Designing a nanobody against ribosomal protein L29

The target was 50S ribosomal protein L29 from Xanthobacter, or possibly one domain of it: MTVSLRHQAEEAELDLMEYRDWIEILSGTQDEKARRTPEQLANMRIRLGRKEAIAETLGRLADRADARRAAEQGSTAA

The starting binder was a nanobody, numbered here sequentially along its chain: QVQLVESGGGLVQAGGSLRLSCAASGRTLSRFDVGWFRQAPGKEREIVGAIRAIDGSTYYADSVRGRVTISRDYAQNTVYLQMNSLKPEDTAVYYCAAVPPRPEDLVGIPDVYKYWGQGTQVTVSS

This is the structural model for those sequences.
């Protein structure tokens, strides 16, 4: 059984939210083990942009799949 | 977005046992690493132990190893700290804290935990 597009879109959105939280945490800390260089943070922000694009794309696909199912349910009464 | 509330603290005799609870609301703890920290008067907040979201693996500080166990109940959205063989030096305010899961070993660093409870007092009499 495959995971639905809606479920995949939800997982991508959670992954995105968690990654944003970690950029905020790592940007604000002075702890030597946790501190990131400006270059490391810049690379994380590039990856964030990719995660945003993935979440957006999956969201659009899930919306289309939901709309297709709704149309199919409306036509099955015939 | 997640709220944490500790409970189960109190007064206990040395050698005794106590179970602390960290109940979460707002979001399920299944997507958070949870750490237990404590702070005694005049001392810095220190890690007691933690449990990872991904696989339930646990970490314990050397000062409490063998005396504490962390467990989860996803149905009640609660993480527990079981403490045994308590000593007067375990007297502190105990806090639970949560952060989204990461593969990096930052588990003992309070500064990286995003959500904190208000704490529960544990007092161990001699």

The site ran along a helical stretch of the target, where acidic E11, D15, E18, D21 and E24 lay among L14, M17, Y19, W22, I25 and L26. It continued into a loop carrying T29, Q30, D31, K33, A34 and R36, and included helical M44. The nanobody met it mainly through CDR3, with CDR1 reaching toward E11. All structures and binding outcomes here were computer predictions, not measurements.

Trial 1. We begin with R31Y, in CDR1, where the arginine formed salt bridges with target E11 and E18 and packed on L14. The substitution was predicted to be unfavorable for binding and was dropped. The variant had no reliable pose, but the likely cost was the charge, since tyrosine cannot form salt bridges with those glutamates.

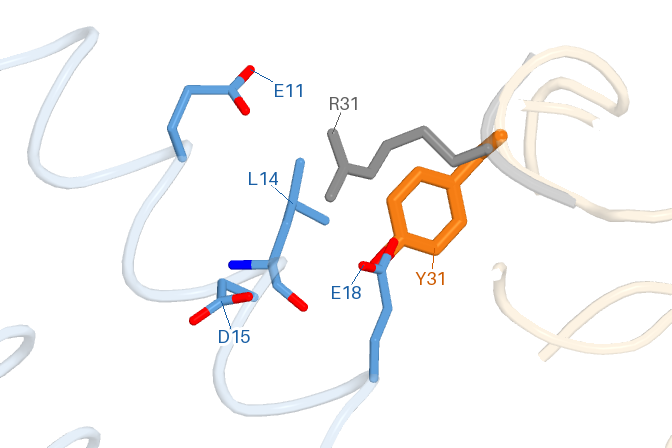
R31Y is laid onto the earlier pose near target E11, L14, D15 and E18, with the old side chain gray, the new one orange and target residues blue. Here and below, any dashes link polar atoms that lie close in one sampled model; a bond that most other predictions lack is treated as absent in the text.

Trial 2. Next came I109Y+K114R, both in CDR3. I109 rested on target D31 and K33, while K114 lay against D21 and formed salt bridges with D21 and E24. Predicted engagement of the target waned, and the starting design stayed. The model could not place this variant with confidence. Arginine kept the charge, so size or shape at either position may have been the trouble.

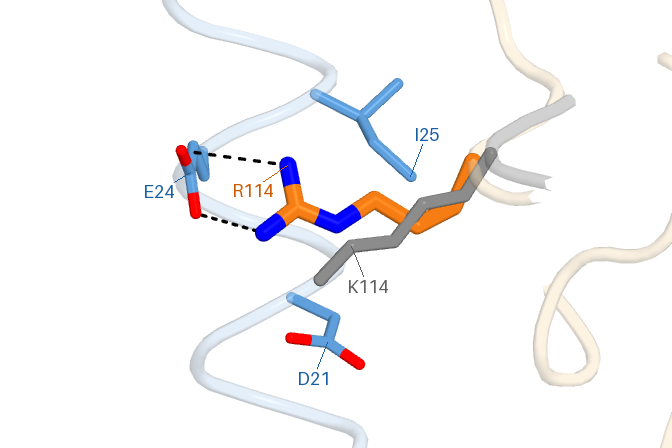
K114R is shown with target D21, E24 and I25.

Trial 3. L106F+V112R changed two hydrophobic CDR3 residues. L106 touched target W22, K33 and A34, and V112 touched W22 and I25. The variant seemed, in the model, to bind less strongly than the working design, and was set aside. Its pose was uncertain. A long, charged arginine against a nonpolar patch was a plausible culprit, though it was not tested alone.

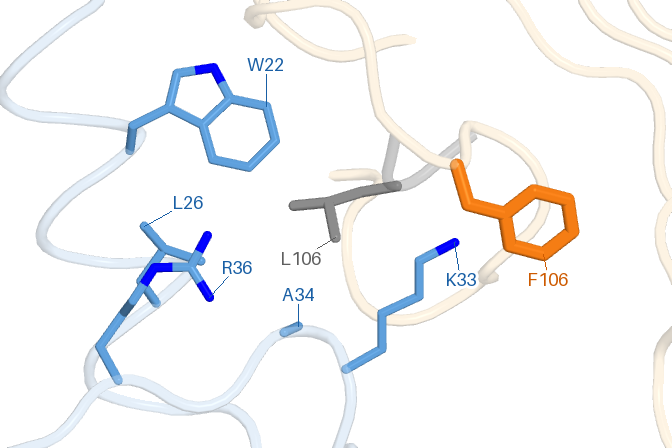
L106F is laid onto the earlier pose beside target W22, L26, K33, A34 and R36.

Trial 4. R102W+L106Y replaced two CDR3 residues that leaned on target W22, with L106 also reaching K33 and A34. The pair yielded a binder predicted to grip more firmly, and it became the working design. W102 spread across target Y19, W22, L26 and M44. Y106 packed on W22 and A34 and hydrogen-bonded to R36 and the K33 backbone. In CDR1, R27 also gained contact with target M17. The rings probably covered the hydrophobic surface better, but the credit could not be divided.

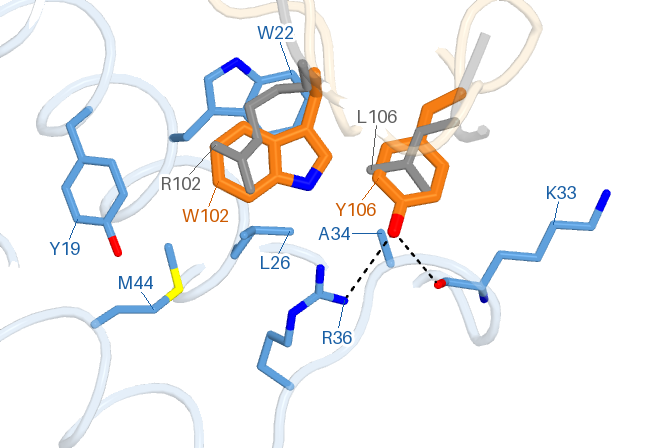
R102W+L106Y is shown with target Y19, W22, L26, K33, A34, R36 and M44.

Trial 5. In P100T+I109Q, the CDR3 proline had packed on target E18 and D21 and hydrogen-bonded through its backbone to W22, while I109 sat against D31 and K33. The pair was computed to be strongly unfavorable and was discarded. No dependable pose emerged. Threonine may have loosened a loop shape held by proline, or polar glutamine may have been a poor replacement for isoleucine's packing.

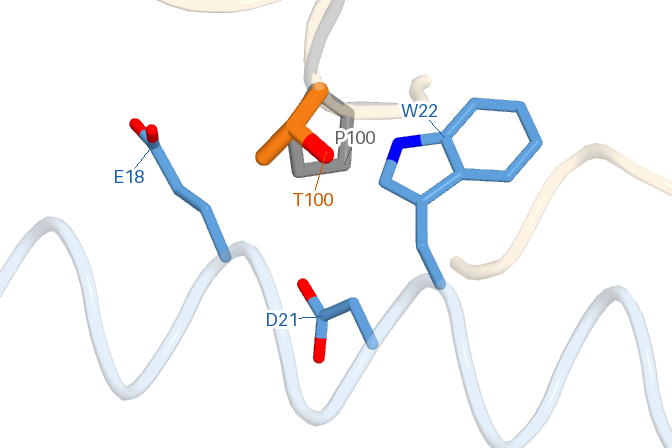
P100T is laid onto the earlier pose next to target E18, D21 and W22.

Trial 6. V99I added a single carbon to a CDR3 residue that touched target W22. Modelled engagement intensified, and I99 was carried forward. It still packed on that tryptophan, which now gained contact with binder P100 and lost it with V112. The larger side chain probably made for a snugger fit around the ring.

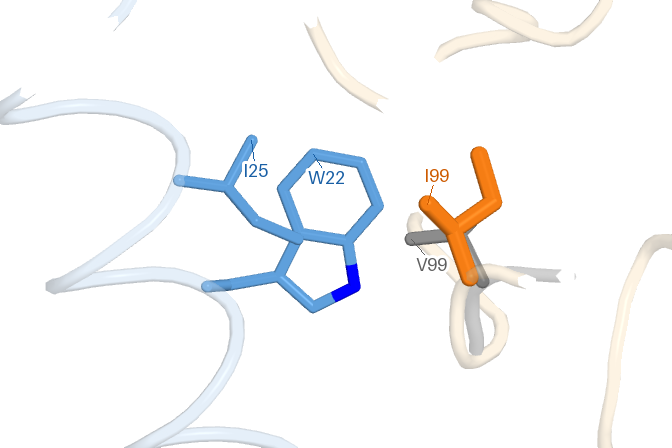
V99I is shown with target W22 and I25.

Trial 7. P100G+E104M altered the proline lying on target E18, D21 and W22, along with the CDR3 glutamate that formed a salt bridge with target R36. The variant was predicted to bind far less strongly than the working design and was not kept. G100 only grazed E18 and W22, and M104 found no lasting partner. Binder R27 also lost a salt bridge to target D21, and D111 loosened from the target loop. Lost rigidity, packing and charge pairing could all have contributed.

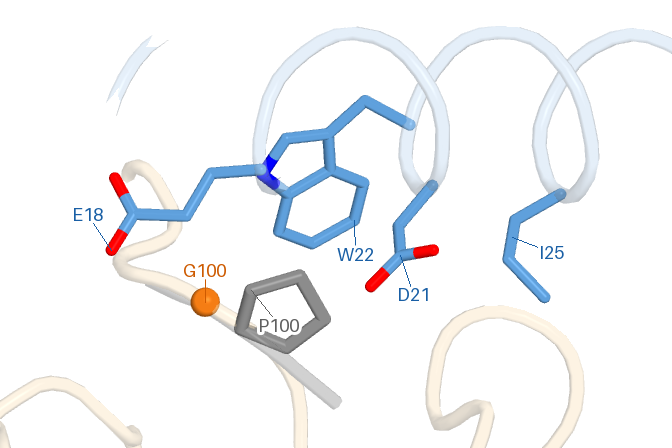
P100G is shown with target E18, D21, W22 and I25.

Trial 8. R27L+D111K acted on separate parts of the site. R27 in CDR1 paired with target D21, while D111 in CDR3 packed on T29 and hydrogen-bonded to it and to the Q30 backbone. The resulting binder had a much weaker predicted grip, and both substitutions were dropped. It could not be positioned reliably. Leucine could not keep the salt bridge, and lysine reversed a charge at the target loop, so either might have been responsible.

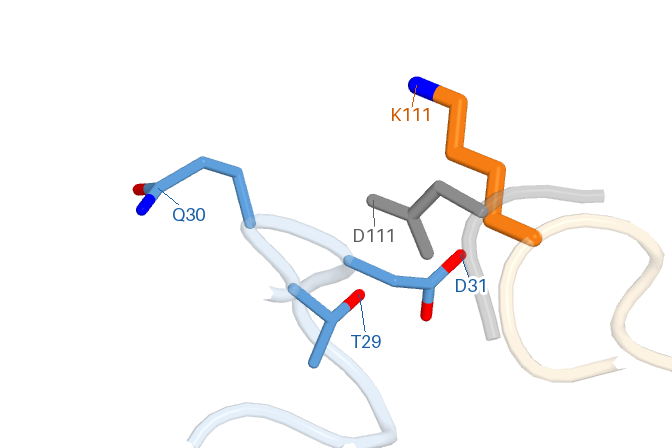
D111K is shown with target T29, Q30 and D31.

Trial 9. Y115N replaced a tyrosine at the end of CDR3 that packed on target D21 and hydrogen-bonded to it. The substitution was computed to be about neutral, so Y115 stayed. Asparagine made no stable contact, and several neighboring contacts went too. However, binder P100 reached target I25, V112 regained W22, and K114 bonded to the G28 backbone, which may have compensated.

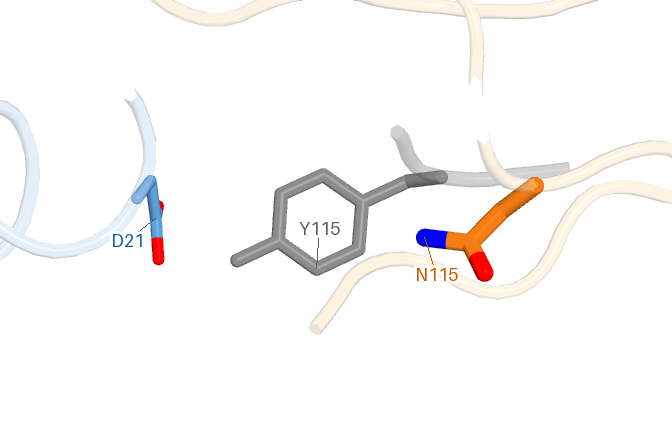
Y115N is shown with target D21.

Trial 10. W102I+Y106L exchanged two rings for aliphatic side chains. W102 had covered target Y19, W22, L26 and M44, and Y106 had touched W22, A34 and the K33 backbone. Predicted engagement fell, and the working design was retained. The pose shifted, leaving I102 on W22 and I25 and L106 just brushing I25 and A34. Some contacts formed elsewhere, but binder R27, R31 and I99 lost hold of target D21, L14 and W22, respectively. A ring at one or both positions apparently helped seat the loop.

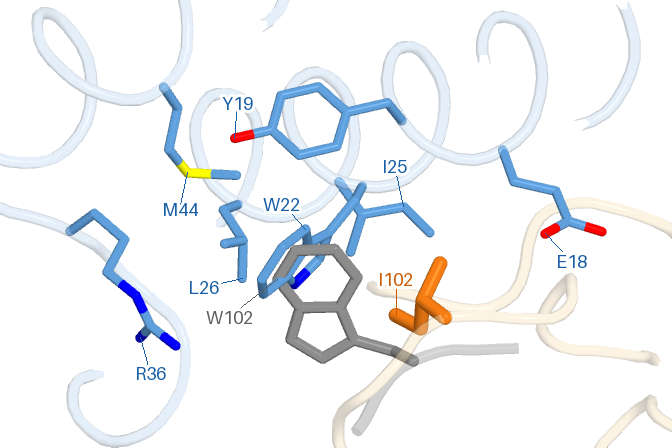
W102I is shown with target E18, Y19, W22, I25, L26, R36 and M44.

Trial 11. V34T+P101A combined a CDR1 position that had no persistent target contact with a CDR3 proline that packed on target E18 and made a backbone hydrogen bond to W22. The variant appeared in the model to bind more strongly, and became the working design. T34 stayed clear of the target, A101 scarcely met W22, and W102 lost target L26. The local contacts therefore did not explain the gain. A small loop adjustment might have, since binder R27 gained a salt bridge with target E18, and R31 with E11.

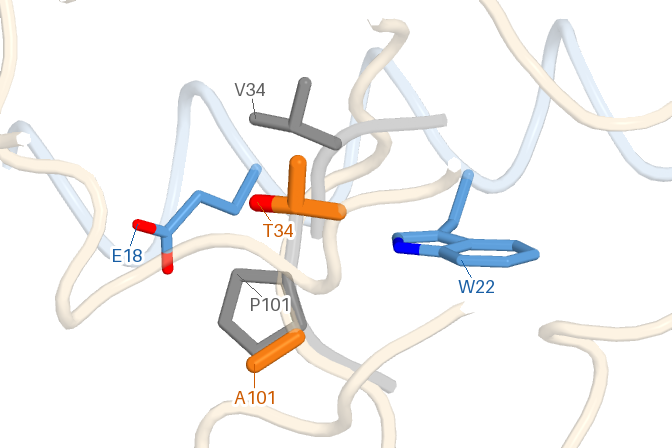
V34T+P101A is shown with target E18 and W22.

Trial 12. W102G+Y106F removed the side chain lying on target Y19, W22 and M44, and the hydroxyl from a tyrosine that packed on W22, K33 and A34 and hydrogen-bonded to R36. This yielded a binder expected to grip about as firmly as the working design, which stayed in place. G102 made no sustained contact, while F106 covered W22, L26, K33 and A34. So the tryptophan was dispensable in this setting. Set beside trial 10, this suggested that the ring at 106 mattered more.

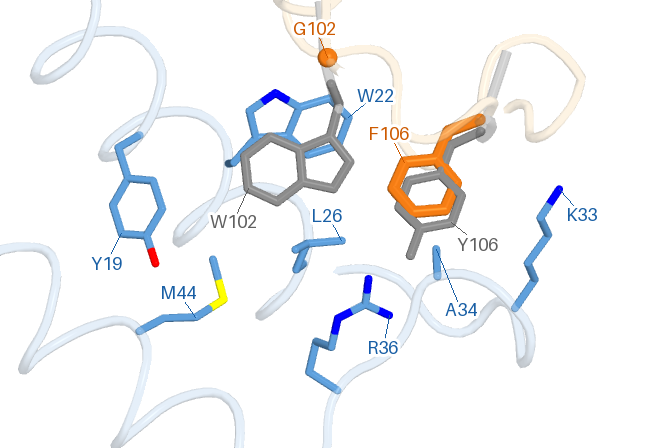
W102G+Y106F is shown with target Y19, W22, L26, K33, A34, R36 and M44.

Trial 13. R52Y changed a CDR2 residue that had no regular contact with the target. It was predicted to be roughly neutral for binding and was not adopted. Tyrosine also stayed out of the interface, which probably explained the indifference. Binder R27 lost its salt bridge to target E18 without evident cost.

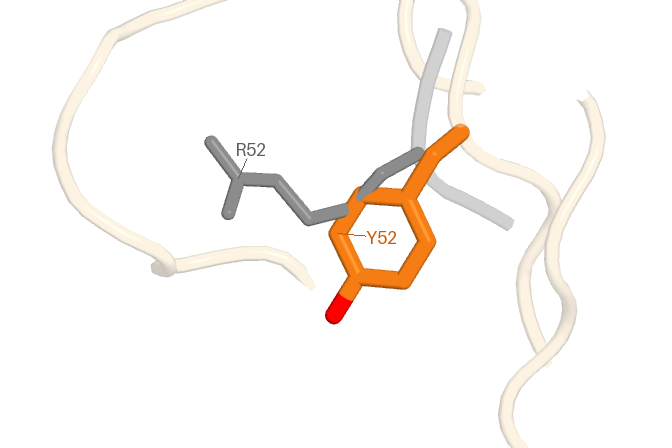
R52Y is shown with no target residue close enough to be drawn.

Trial 14. D105Y+I109V involved two CDR3 residues facing the target loop, where D105 skimmed K33 and I109 packed on D31 and K33. Computed engagement waned sharply, and neither was kept. Y105 held no contact, and V109 touched only D31. Both had thus let go of K33, and losing a negative charge near that lysine may have added to the cost, though such small contact changes hardly explained so large a drop.

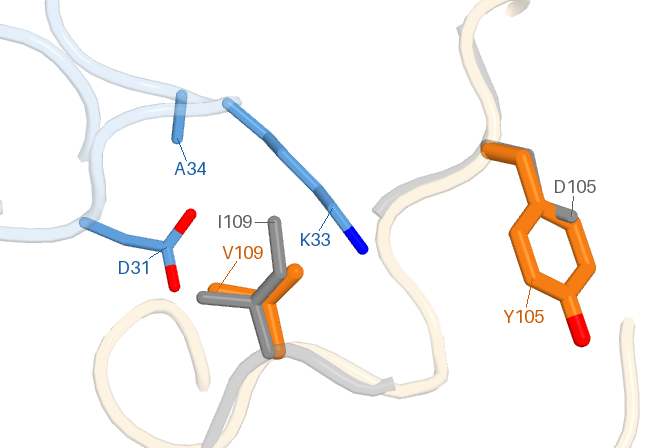
D105Y+I109V is shown with target D31, K33 and A34.

Trial 15. In A101V+Y106F, the alanine had only brushed target W22, while the tyrosine packed on W22, K33 and A34 and hydrogen-bonded to R36. The model suggested that this variant bound more strongly, and it became the working design. V101 still made only glancing contact, and F106 kept W22 and A34. Salt bridges from binder R27 to target E18 and from K114 to D21 disappeared. The contacts did not account for the gain, but the tyrosine's hydroxyl was evidently not required.

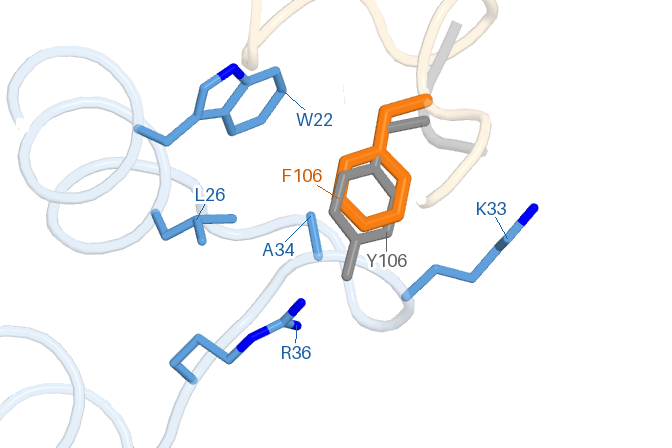
Y106F is shown with target W22, L26, K33, A34 and R36.

Trial 16. D111Q replaced the aspartate that packed on target T29 and hydrogen-bonded to it and to the Q30 backbone. The predicted grip was about as firm as before, so D111 remained. Glutamine kept a hydrogen bond to T29, packed on target D31 and bonded to its backbone. Hydrogen bonding, more than negative charge, seemed to be what this position supplied.

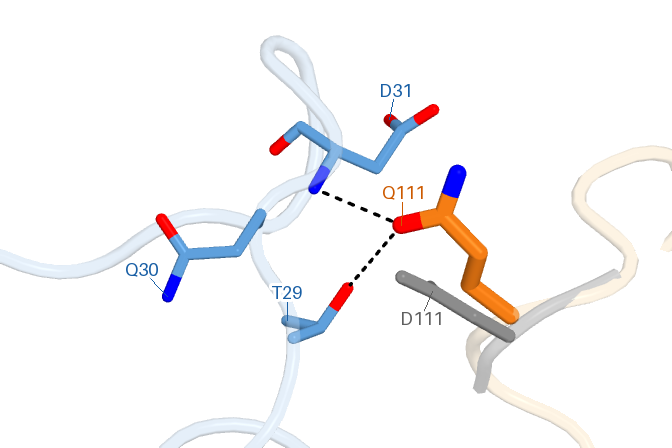
D111Q is shown with target T29, Q30 and D31.

The best design overall came from trial 15 and carried V34T+V99I+P101V+R102W+L106F. It had a confidently modelled interface and was predicted to bind far better than the start.

Its sequence was: QVQLVESGGGLVQAGGSLRLSCAASGRTLSRFDTGWFRQAPGKEREIVGAIRAIDGSTYYADSVRGRVTISRDYAQNTVYLQMNSLKPEDTAVYYCAAIPVWPEDFVGIPDVYKYWGQGTQVTVSS

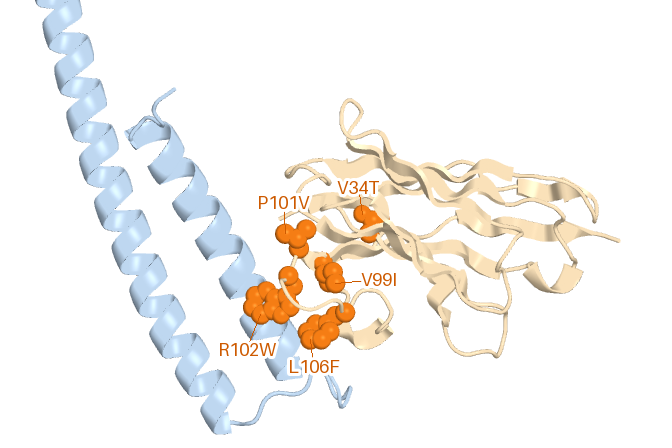
The final complex is shown with the target pale blue, the binder pale orange and the side chains that differ from the start as orange spheres.

So what did this target want? The predictions favored hydrophobic packing around its W22, supplied by isoleucine at binder position 99, proline at 100 and an aromatic ring at 106, with V112 on neighboring target I25. Tryptophan at 102 covered a broad patch, although glycine was tolerated when introduced together with F106.

Around that center, the predictions favored complementary charges. Binder R31 met target E11 and E18, R27 met D21, K114 met E24, and E104 met R36. At the target loop they favored keeping binder I109 and a hydrogen-bonding aspartate or glutamine at 111. Positions 52 and 115 each tolerated the one change tried.

The changes to avoid, by these predictions, were removing the charge at binder position 31, replacing P100 or I109, making both 102 and 106 aliphatic, and putting a positive charge at 111 or 112. Only the first was tested alone, so the others remained inferences from paired substitutions.